# Mutational analysis of a minibinder against a Micromonosporaceae flavoprotein

The target was a flavoprotein from Micromonosporaceae, possibly a single domain of it.

Target sequence: MPVVALIVCGAPLARRVGDMAHALVEAGWHTQVVGTPMAIDWVDPAMQSALDIRFDFRAPAQQRVRTDIDALIICPATFNTANKIAAGIADNYAVSLACESIGQGLPVVMAPMVNNKLWGHFKWESTLAALTQAGVRLLDIQTGKPGTDPVESGSGKAVVSRFDPSWLPNALMHARN

Starting binder sequence: MKRLSKAEVAKLAREAIKAARKKYGEKPSPLELNREAKRIARERGLSDYEAQRIFLEALFQLR

Structure prediction before any mutation:
Amino acid sequence: MPVVALIVCGAPLARRVGDMAHALVEAGWHTQVVGTPMAIDWVDPAMQSALDIRFDFRAPAQQRVRTDIDALIICPATFNTANKIAAGIADNYAVSLACESIGQGLPVVMAPMVNNKLWGHFKWESTLAALTQAGVRLLDIQTGKPGTDPVESGSGKAVVSRFDPSWLPNALMHARN
Amino acid sequence: MKRLSKAEVAKLAREAIKAARKKYGEKPSPLELNREAKRIARERGLSDYEAQRIFLEALFQLR
């Protein structure tokens, strides 16, 4: 049974983690959910427990063996998390897993949720270029197509509402090629 | 290992919802639903993957 790690970052789409996990398991993926520390406030505590979402490093005896995943999805990916991964900063469990997955050559899909103001930062274009050069496939959370566009400030609720979780397993299928 | 059809998963998800409602009330939490999905899967010798399918389908049906 193939295993996917689903990383949710601290952006509004993280509240749909249940829908995203549902789409992935229906497509044949055993799904493990990981959150960045900033994602905690976007996911209902009962859902965090039910999905056994891992947010931080655990004690060595409790640490999960990560060699059992076959693919990685980062959805939603924040400006902060994308930049850390591109820079090789592995200062939390989620970004460490992402850096390892890229280093191993696993299929990696990243779906940024980044507003138009942050989009103008001078590092952002180079961050996206570095990630795609490394083989990361970008997924647009507004269209489900390859690539990414800025999310207009104030439109987050509409973007979350319109998101189609089936875009995730579809993007993985293309990333495996 | 046997993979359940979508219809079989949907049926077991309805069982998980009914069981959770009987034990915990009309609006069971995600944790309560998962507990019942795991129990149902265990009783039938199903894998952890199939338990995950049943749980998430139950959440979907409650929307």
């Amino acid at each position: 049974m193939p295993v996917v790690a689903l990383i949710v970052c601290g952006a509004p789409l993280a509240r749909r983690v249940g829908d995203m996990a549902h789409a992935l398991v229906e497509a044949g993926w055993h799904t493990q959910v990981v959150g960045t520390p900033m994602a905690i406030d976007w996911v209902d505590p009962a859902m965090q427990s039910a999905l056994d979402i891992r947010f931080d490093f655990r004690a060595p005896a409790q640490q999960r063996v990560r060699t059992d995943i076959d693919a990685l999805i980062i959805c939603p990916a924040t400006f902060n998390t994308a930049n850390k991964i591109a820079a090789g900063i592995a200062d939390n469990y989620a970004v460490s897993l992402a850096c390892e997955s890229i280093g191993q050559g696993l299929p990696v899909v990243m779906a940024p949720m980044v507003n138009n103001k942050l989009w103008g930062h001078f590092k952002w274009e180079s961050t996206l270029a570095a990630l795609t050069q490394a083989g990361v496939r970008l997924l647009d959370i507004q269209t489900g197509k390859p690539g990414t566009d800025p999310v207009e400030s104030g439109s987050g609720k509409a973007v979350v509402s319109r998101f189609d979780p089936s875009w995730l397993p579809n993007a993985l299928m293309h990333a495996r090629n | 290992m046997k993979r359940l059809s979508k219809a079989e998963v949907a049926k077991l998800a309805r069982e998980a919802i009914k069981a959770a409602r009987k034990k915990y009330g009309e609006k069971p939490s995600p944790l309560e639903l998962n507990r019942e999905a795991k129990r149902i899967a265990r009783e039938r010798g199903l894998s952890d993957y199939e338990a995950q399918r049943i749980f998430l389908e139950a959440l979907f049906q409650l929307r």

All structures and binding outcomes described here were computational predictions, not measurements.

## 1. P30H

P30H replaced a proline in binder helix 2 that rested against target Ala46 and Met47. Predicted affinity for the target worsened sharply, and the parent (the best design so far) was kept. The variant had no reliable bound position, possibly because the larger, polar histidine fitted poorly on this nonpolar patch.

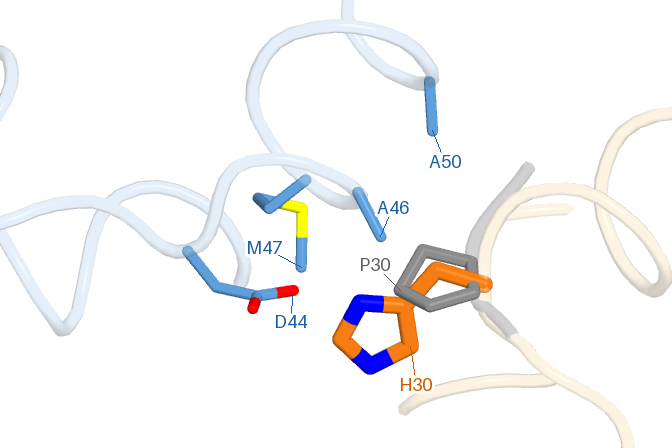
P30H is shown near target Ala46 and Met47, with the old side chain gray, the new one orange and target residues blue. Here and below, any dashes link polar atoms that lie close in one sampled model; a bond that most other predictions lack is treated as absent in the text.

## 2. Y49Q, L56M and F60W

These mutations lay in binder helix 3. Tyr49 had contacted target Met1, Val25, Gly28, Trp29 and His30 and hydrogen-bonded to the Val25 backbone. Leu56 had covered target Ala21, His22 and Val25, and Phe60 had touched His22.

Under the three mutations, modelled affinity went down, and none was retained. Met56 and Trp60 kept their predecessors' partners, but Gln49 reached only Met1 and His30. Binder Gln52 gained a hydrogen bond to target His30, while binder Glu57 lost one to His22. Reduced coverage at position 49 was a plausible cause, although it was not isolated.

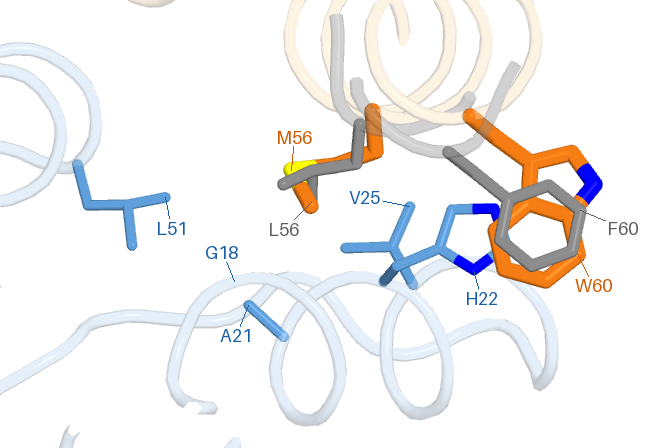
L56M and F60W are shown with target Ala21, His22 and Val25.

## 3. Y49H

Y49H put a smaller ring in place of the tyrosine spanning target Met1, Val25 and Gly28 to His30. The mutation was expected to lower affinity and was discarded. His49 still touched Met1, Val25 and Trp29, but lost Gly28, His30 and the backbone hydrogen bond, suggesting that tyrosine's reach and hydroxyl mattered. Binder Arg63 also came near the like-charged target Arg16.

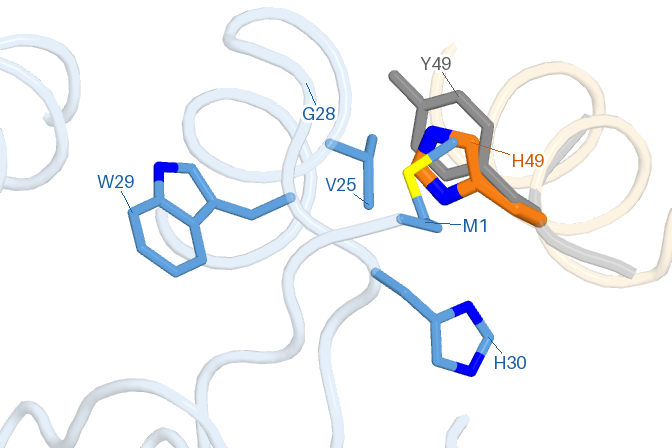
Y49H is shown with target Met1, Val25, Gly28, Trp29 and His30.

## 4. S29T and Q52A

S29T changed a binder loop residue with no stable target contact. Q52A truncated a helix 3 glutamine that lay against target Val25 and Thr31 and hydrogen-bonded to the Thr31 backbone. Predicted affinity fell steeply, so the parent stood. The binder could not be placed with confidence. Removing the glutamine's contacts seemed the likelier cause, but the two effects were not separated.

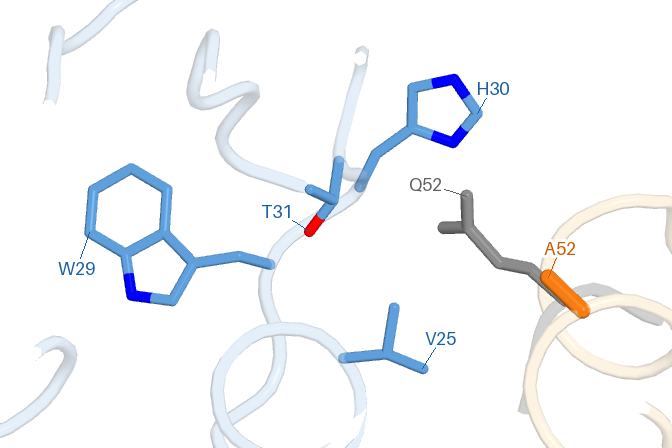
Q52A is shown with target Val25, His30 and Thr31.

## 5. L31V

L31V shortened a leucine in binder helix 2 that only grazed target Ala46, Ser49 and Ala50. With this mutation, computed affinity went up, and the variant became the parent. Val31 settled against Ser49 and Ala50. A compact, branched side chain probably sat more snugly on these small helical residues.

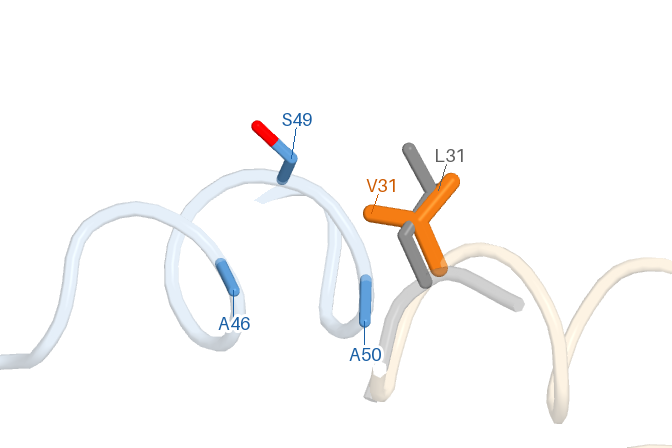
L31V is shown with target Ala46, Ser49 and Ala50.

## 6. Q52N

Q52N removed one methylene from the binder glutamine that contacted target Val25 and Thr31. This was expected to lower affinity substantially, and it was not adopted. Asn52 only brushed Val25 and made no hydrogen bond to Thr31. Binder Tyr49 also lost target Trp29, although binder Arg63 drew closer to Asp19. Because the amide was preserved, insufficient reach was the likely problem.

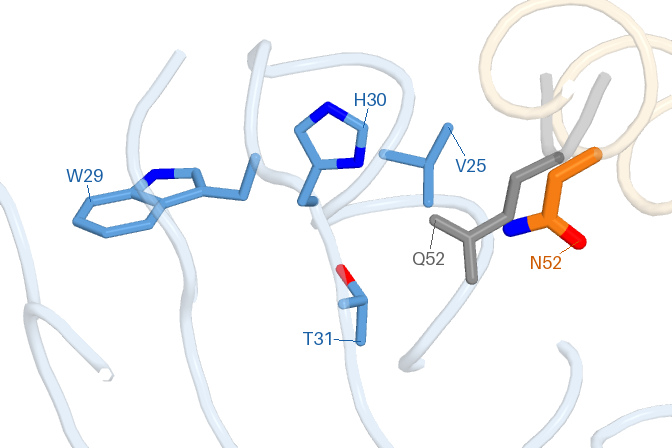
Q52N is shown with target Val25, Trp29 and Thr31.

## 7. Y49S and L56H

Y49S and L56H replaced two helix 3 residues that shared target Val25, with the tyrosine extending toward His30 and the leucine toward Ala21 and His22. Predicted affinity worsened, and the parent was unchanged. The binder adopted a different pose, in which Ser49 had no lasting contact and His56 touched target Leu106 and hydrogen-bonded to Asp70. Losing two nonpolar surfaces around Val25 may have made the original site less favorable.

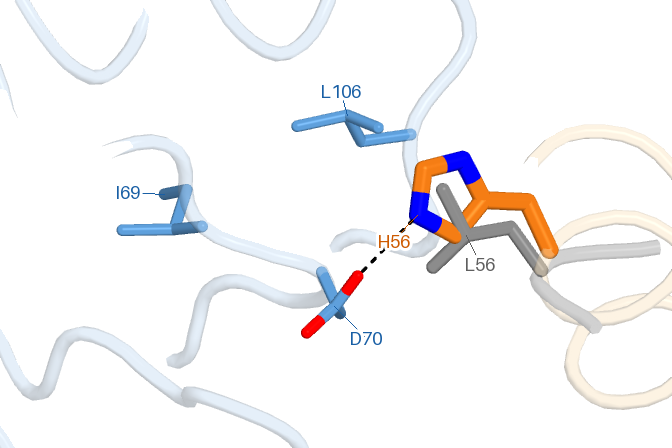
L56H is shown with target Ile69, Asp70 and Leu106, the old binder being overlaid on the new pose.

## 8. R3P, E57Y and R63N

Binder Arg3, in a loop, had skimmed target Met1. Glu57, in helix 3, had hydrogen-bonded to target His22 near the like-charged Glu26, and Arg63, in the terminal loop, had formed a salt bridge with Asp19. Under R3P, E57Y and R63N, modelled affinity dropped markedly, and all three were rejected. Pro3 and Asn63 made no stable contacts, and Tyr57 scarcely reached His22 and Glu26. Either lost polar interaction could have contributed.

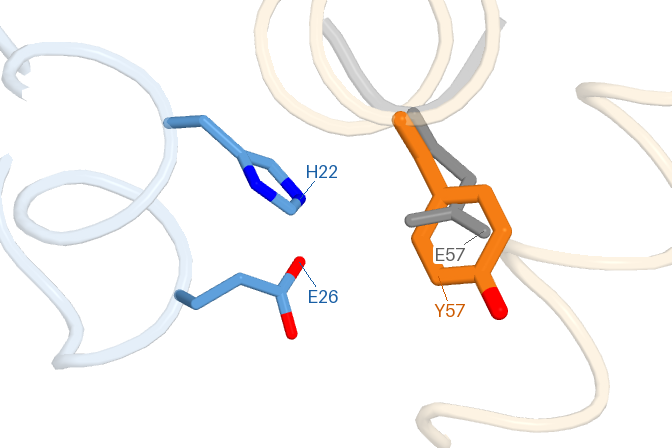
E57Y is shown with target His22 and Glu26.

## 9. K6R and Y49D

K6R altered a helix 1 lysine in marginal contact with target Glu26, while Y49D replaced the tyrosine lying across target Met1, Val25 and Gly28 to His30. The pair was expected to reduce affinity greatly and was not kept. Arg6 formed a salt bridge with Glu26. Asp49 touched Met1 and hydrogen-bonded to His30, but left Val25, Gly28 and Trp29. The new polar interactions apparently could not replace the ring's broad coverage.

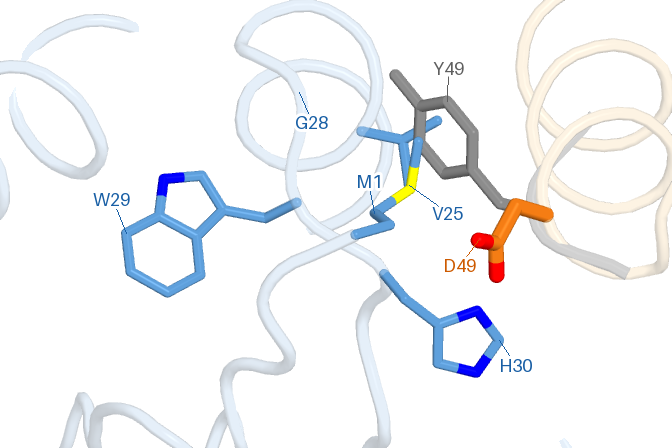
Y49D is shown with target Met1, Val25, Trp29 and His30.

## 10. E57Q

E57Q neutralized the binder glutamate that hydrogen-bonded to target His22 near Glu26. Predicted affinity was essentially maintained, and the parent kept Glu57. Gln57 preserved the hydrogen bond without the like-charge pairing. This suggested that the charge was neither required nor a major penalty.

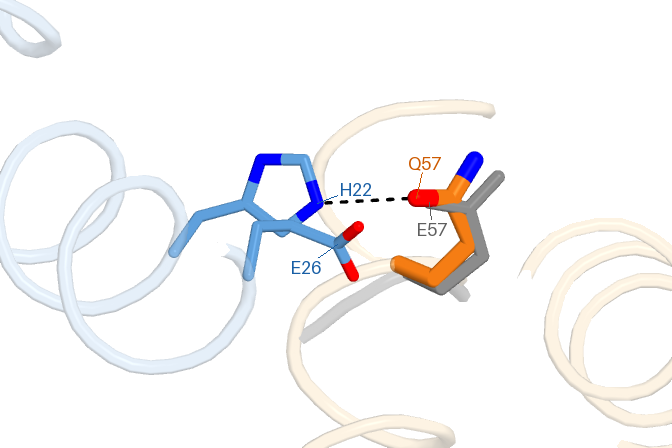
E57Q is shown with target His22 and Glu26.

## 11. R3K and V31F

R3K changed the loop arginine that lightly touched target Met1, and V31F enlarged the valine seated on target Ser49 and Ala50. Under this pair, computed affinity went down, and neither mutation was carried forward. Lys3 had no persistent contact, while Phe31 only grazed Ala46, Ser49 and Ala50, as leucine had. This fitted a preference for a compact residue at position 31, though R3K may have contributed.

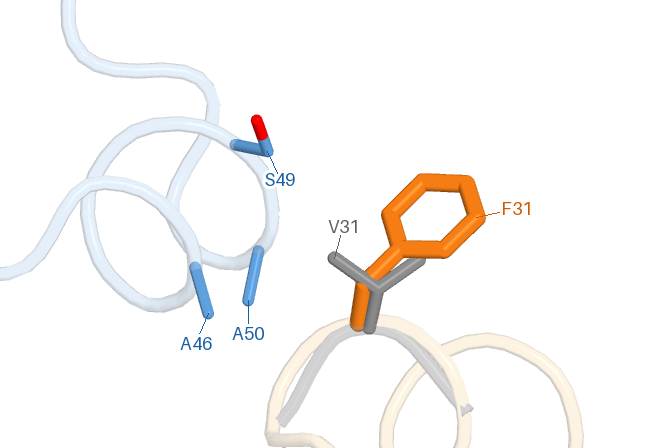
V31F is shown with target Ala46, Ser49 and Ala50.

## 12. E57L

E57L placed a nonpolar side chain where the binder's glutamate had hydrogen-bonded to target His22. It was expected to lower affinity considerably, so Glu57 remained. Leu57 could not form the bond and made only faint contact with His22. Alongside the glutamine and tyrosine variants, this pointed to a need for a well-placed hydrogen-bonding group.

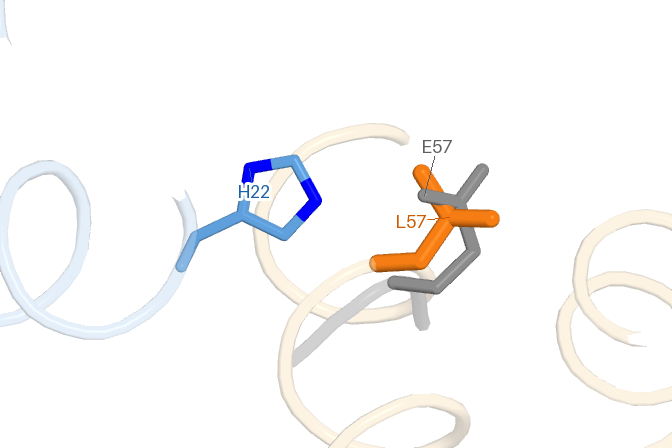
E57L is shown with target His22.

## 13. R3M, Q52L and R53D

R3M, Q52L and R53D replaced the binder arginine brushing target Met1, the glutamine bonded to the target Thr31 backbone and the helix 3 arginine resting on Val25. Predicted affinity worsened severely, and the parent was retained. No dependable binding arrangement emerged. Leucine lacked the glutamine's amide, and aspartate would have brought a short, acidic side chain near target Glu26, but neither explanation was tested alone.

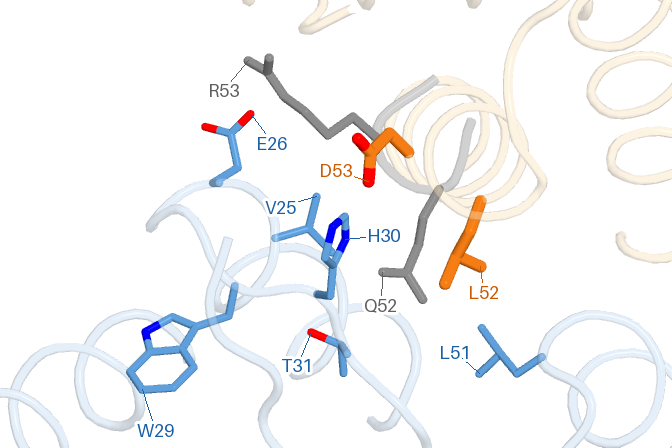
Q52L and R53D are shown with target Val25, Glu26 and Thr31.

## 14. L56I, L59Y and R63N

Binder Leu56 had covered target Ala21, His22 and Val25, Leu59 had contacted Met47 from the same helix, and Arg63 had paired with Asp19. Under L56I, L59Y and R63N, modelled affinity went down sharply, and the variant was dropped.

Ile56 lost Ala21, Tyr59 stayed on Met47, and Asn63 lost the salt bridge. In binder helix 2, Pro30 traded target Met47 for Ala50, while Val31 and Asn34 lost their interactions with Ala50. Binder Phe60 gained target Gly18. The bulky tyrosine may have displaced helix 2, although the other mutations offered competing explanations.

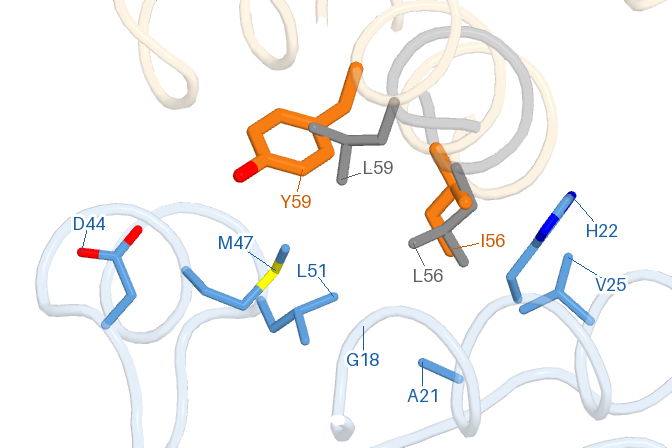
L56I and L59Y are shown with target Ala21, His22, Val25 and Met47.

## 15. F55Q

F55Q replaced a phenylalanine in binder helix 3 that leaned on target Ala50. The change was expected to lower affinity and was set aside. Gln55 hydrogen-bonded to the Ala50 backbone, but the ring's packing was gone, and binder Pro30 lost target Met47. Nonpolar coverage appeared to be worth more here than the added bond.

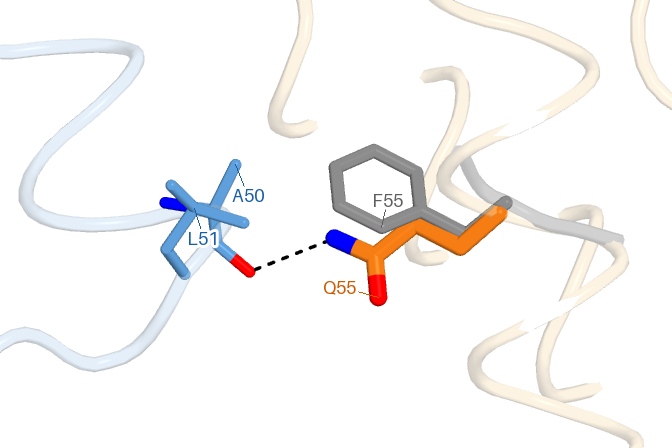
F55Q is shown with target Ala50 and Leu51.

## 16. R21K, N34L and F60V

Binder Arg21, in helix 1, had no stable target contact. Asn34, in helix 2, had hydrogen-bonded to the target Ala50 backbone, and Phe60 had rested on His22. With R21K, N34L and F60V, predicted affinity improved, and all three entered the parent.

Lys21 remained off the interface, Leu34 packed against Ala50, and Val60 kept the His22 contact. Elsewhere, binder Val31 lost target Ser49, Tyr49 lost target Trp29, and Gln52 lost its hydrogen bond to target Thr31. Better nonpolar packing on Ala50 may have outweighed these losses, but no single mutation could be credited.

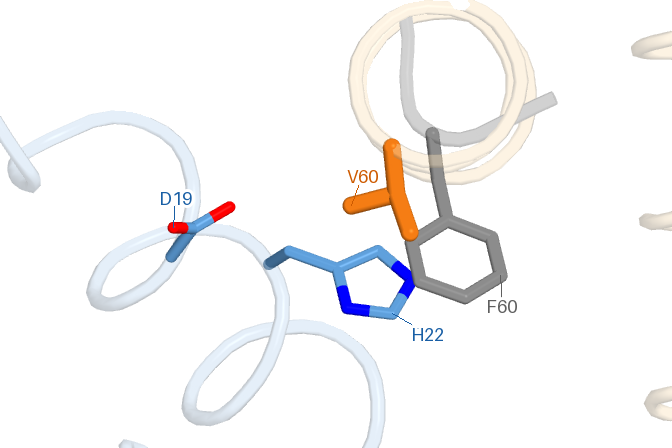
F60V is shown with target Asp19 and His22.

## 17. R44K

R44K exchanged basic residues at a helix 2 position with no steady target contact. Under this mutation, computed affinity held about level, and the parent kept Arg44. Lys44 also stayed clear of the target, as would suit a neutral substitution outside the interface.

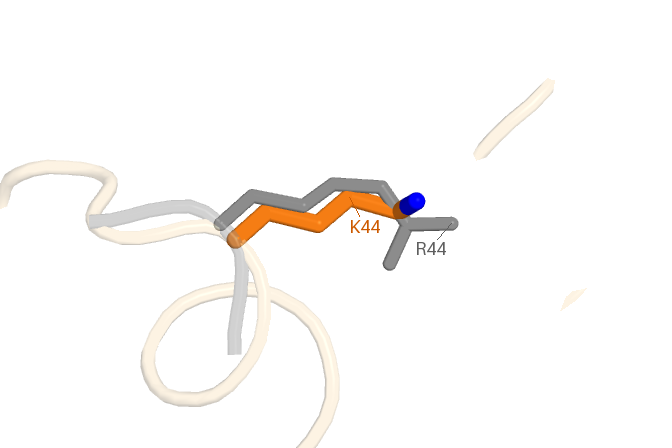
R44K is shown with no target residue close enough to be drawn.

## 18. L59V

L59V shortened the helix 3 leucine that contacted target Met47. It was expected to raise affinity and was incorporated into the parent. Val59 touched the same methionine, so the contacts did not explain the gain. A smaller side chain may have eased crowding, which would also be consistent with the variant carrying Tyr59.

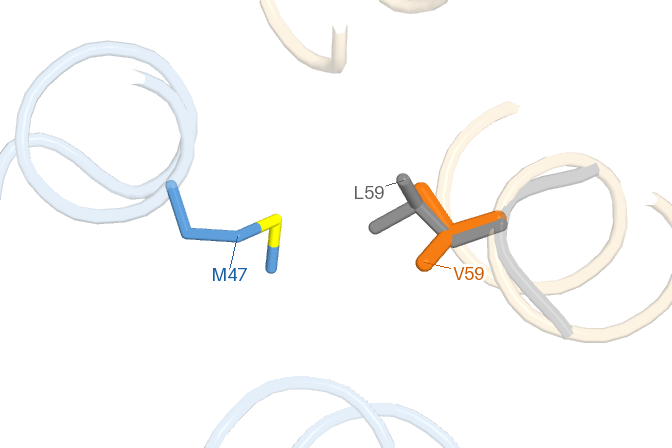
L59V is shown with target Met47.

## 19. A7S and S29D

A7S changed a helix 1 alanine with no regular target contact, and S29D changed a loop serine that now just reached target Ala46. Predicted affinity improved, and both mutations were kept. Ser7 remained away from the target, whereas Asp29 sat against Ala46. That closer contact may have helped, as might aspartate's ability to cap the start of a helix, but the mutations were not tested separately.

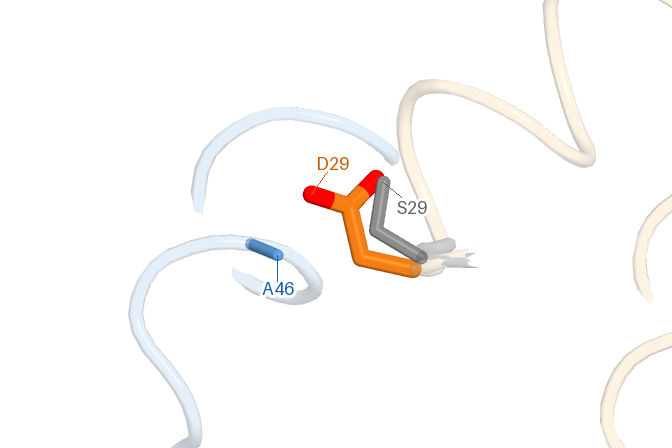
S29D is shown with target Ala46.

## Final design

The best design carried A7S, R21K, S29D, L31V, N34L, L59V and F60V. Its predicted affinity was far better than that of the starting binder, and its interface was modelled with confidence.

Final binder sequence: MKRLSKSEVAKLAREAIKAAKKKYGEKPDPVELLREAKRIARERGLSDYEAQRIFLEAVVQLR

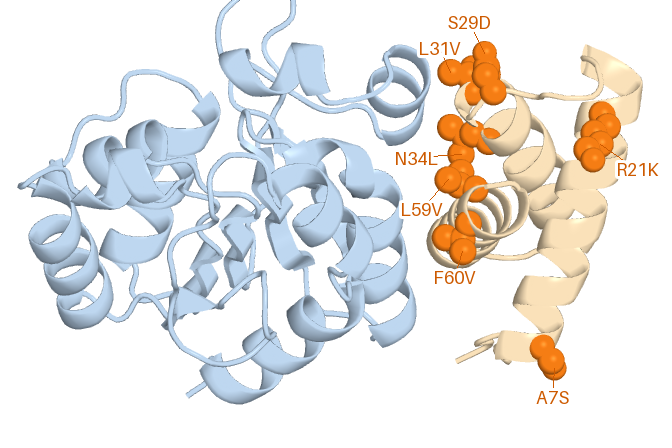
The final complex is shown with the target pale blue, the binder pale orange and the side chains that differ from the start as orange spheres.

## What the predictions favored

Around target Val25, the predictions favored tyrosine at binder position 49, which also reached Met1 and His30 and hydrogen-bonded to the Val25 backbone. Every variant with a smaller residue there fared worse. All variants replacing Gln52 fared much worse, although its bond to target Thr31 was absent from the final design and so could not be the whole explanation. Leu56 and Arg53 completed the cover on Val25, with Arg53 also forming a salt bridge to target Glu26. Both were changed only in combinations.

At target His22, the predictions favored a hydrogen-bonding glutamate or glutamine at binder position 57, and valine sufficed at position 60. Binder Arg63 paired with target Asp19 despite the nearby Arg16, and both variants that removed it, among other mutations, fared much worse.

On the target helix bearing Ala46, Met47 and Ala50, the predictions favored close, largely nonpolar packing. Binder Pro30 contacted Ala46 and Met47, Val31 ended up on Ala46, Val59 met Met47, and Phe55 covered Ala50. Leu34 on Ala50 and Asp29 on Ala46 were supported only as parts of combined changes.

Overall, the predictions argued against bulky residues at binder positions 30, 31 and 59, shortening Tyr49 or Gln52, losing the hydrogen bond from position 57, and trading the ring of Phe55 for a polar side chain.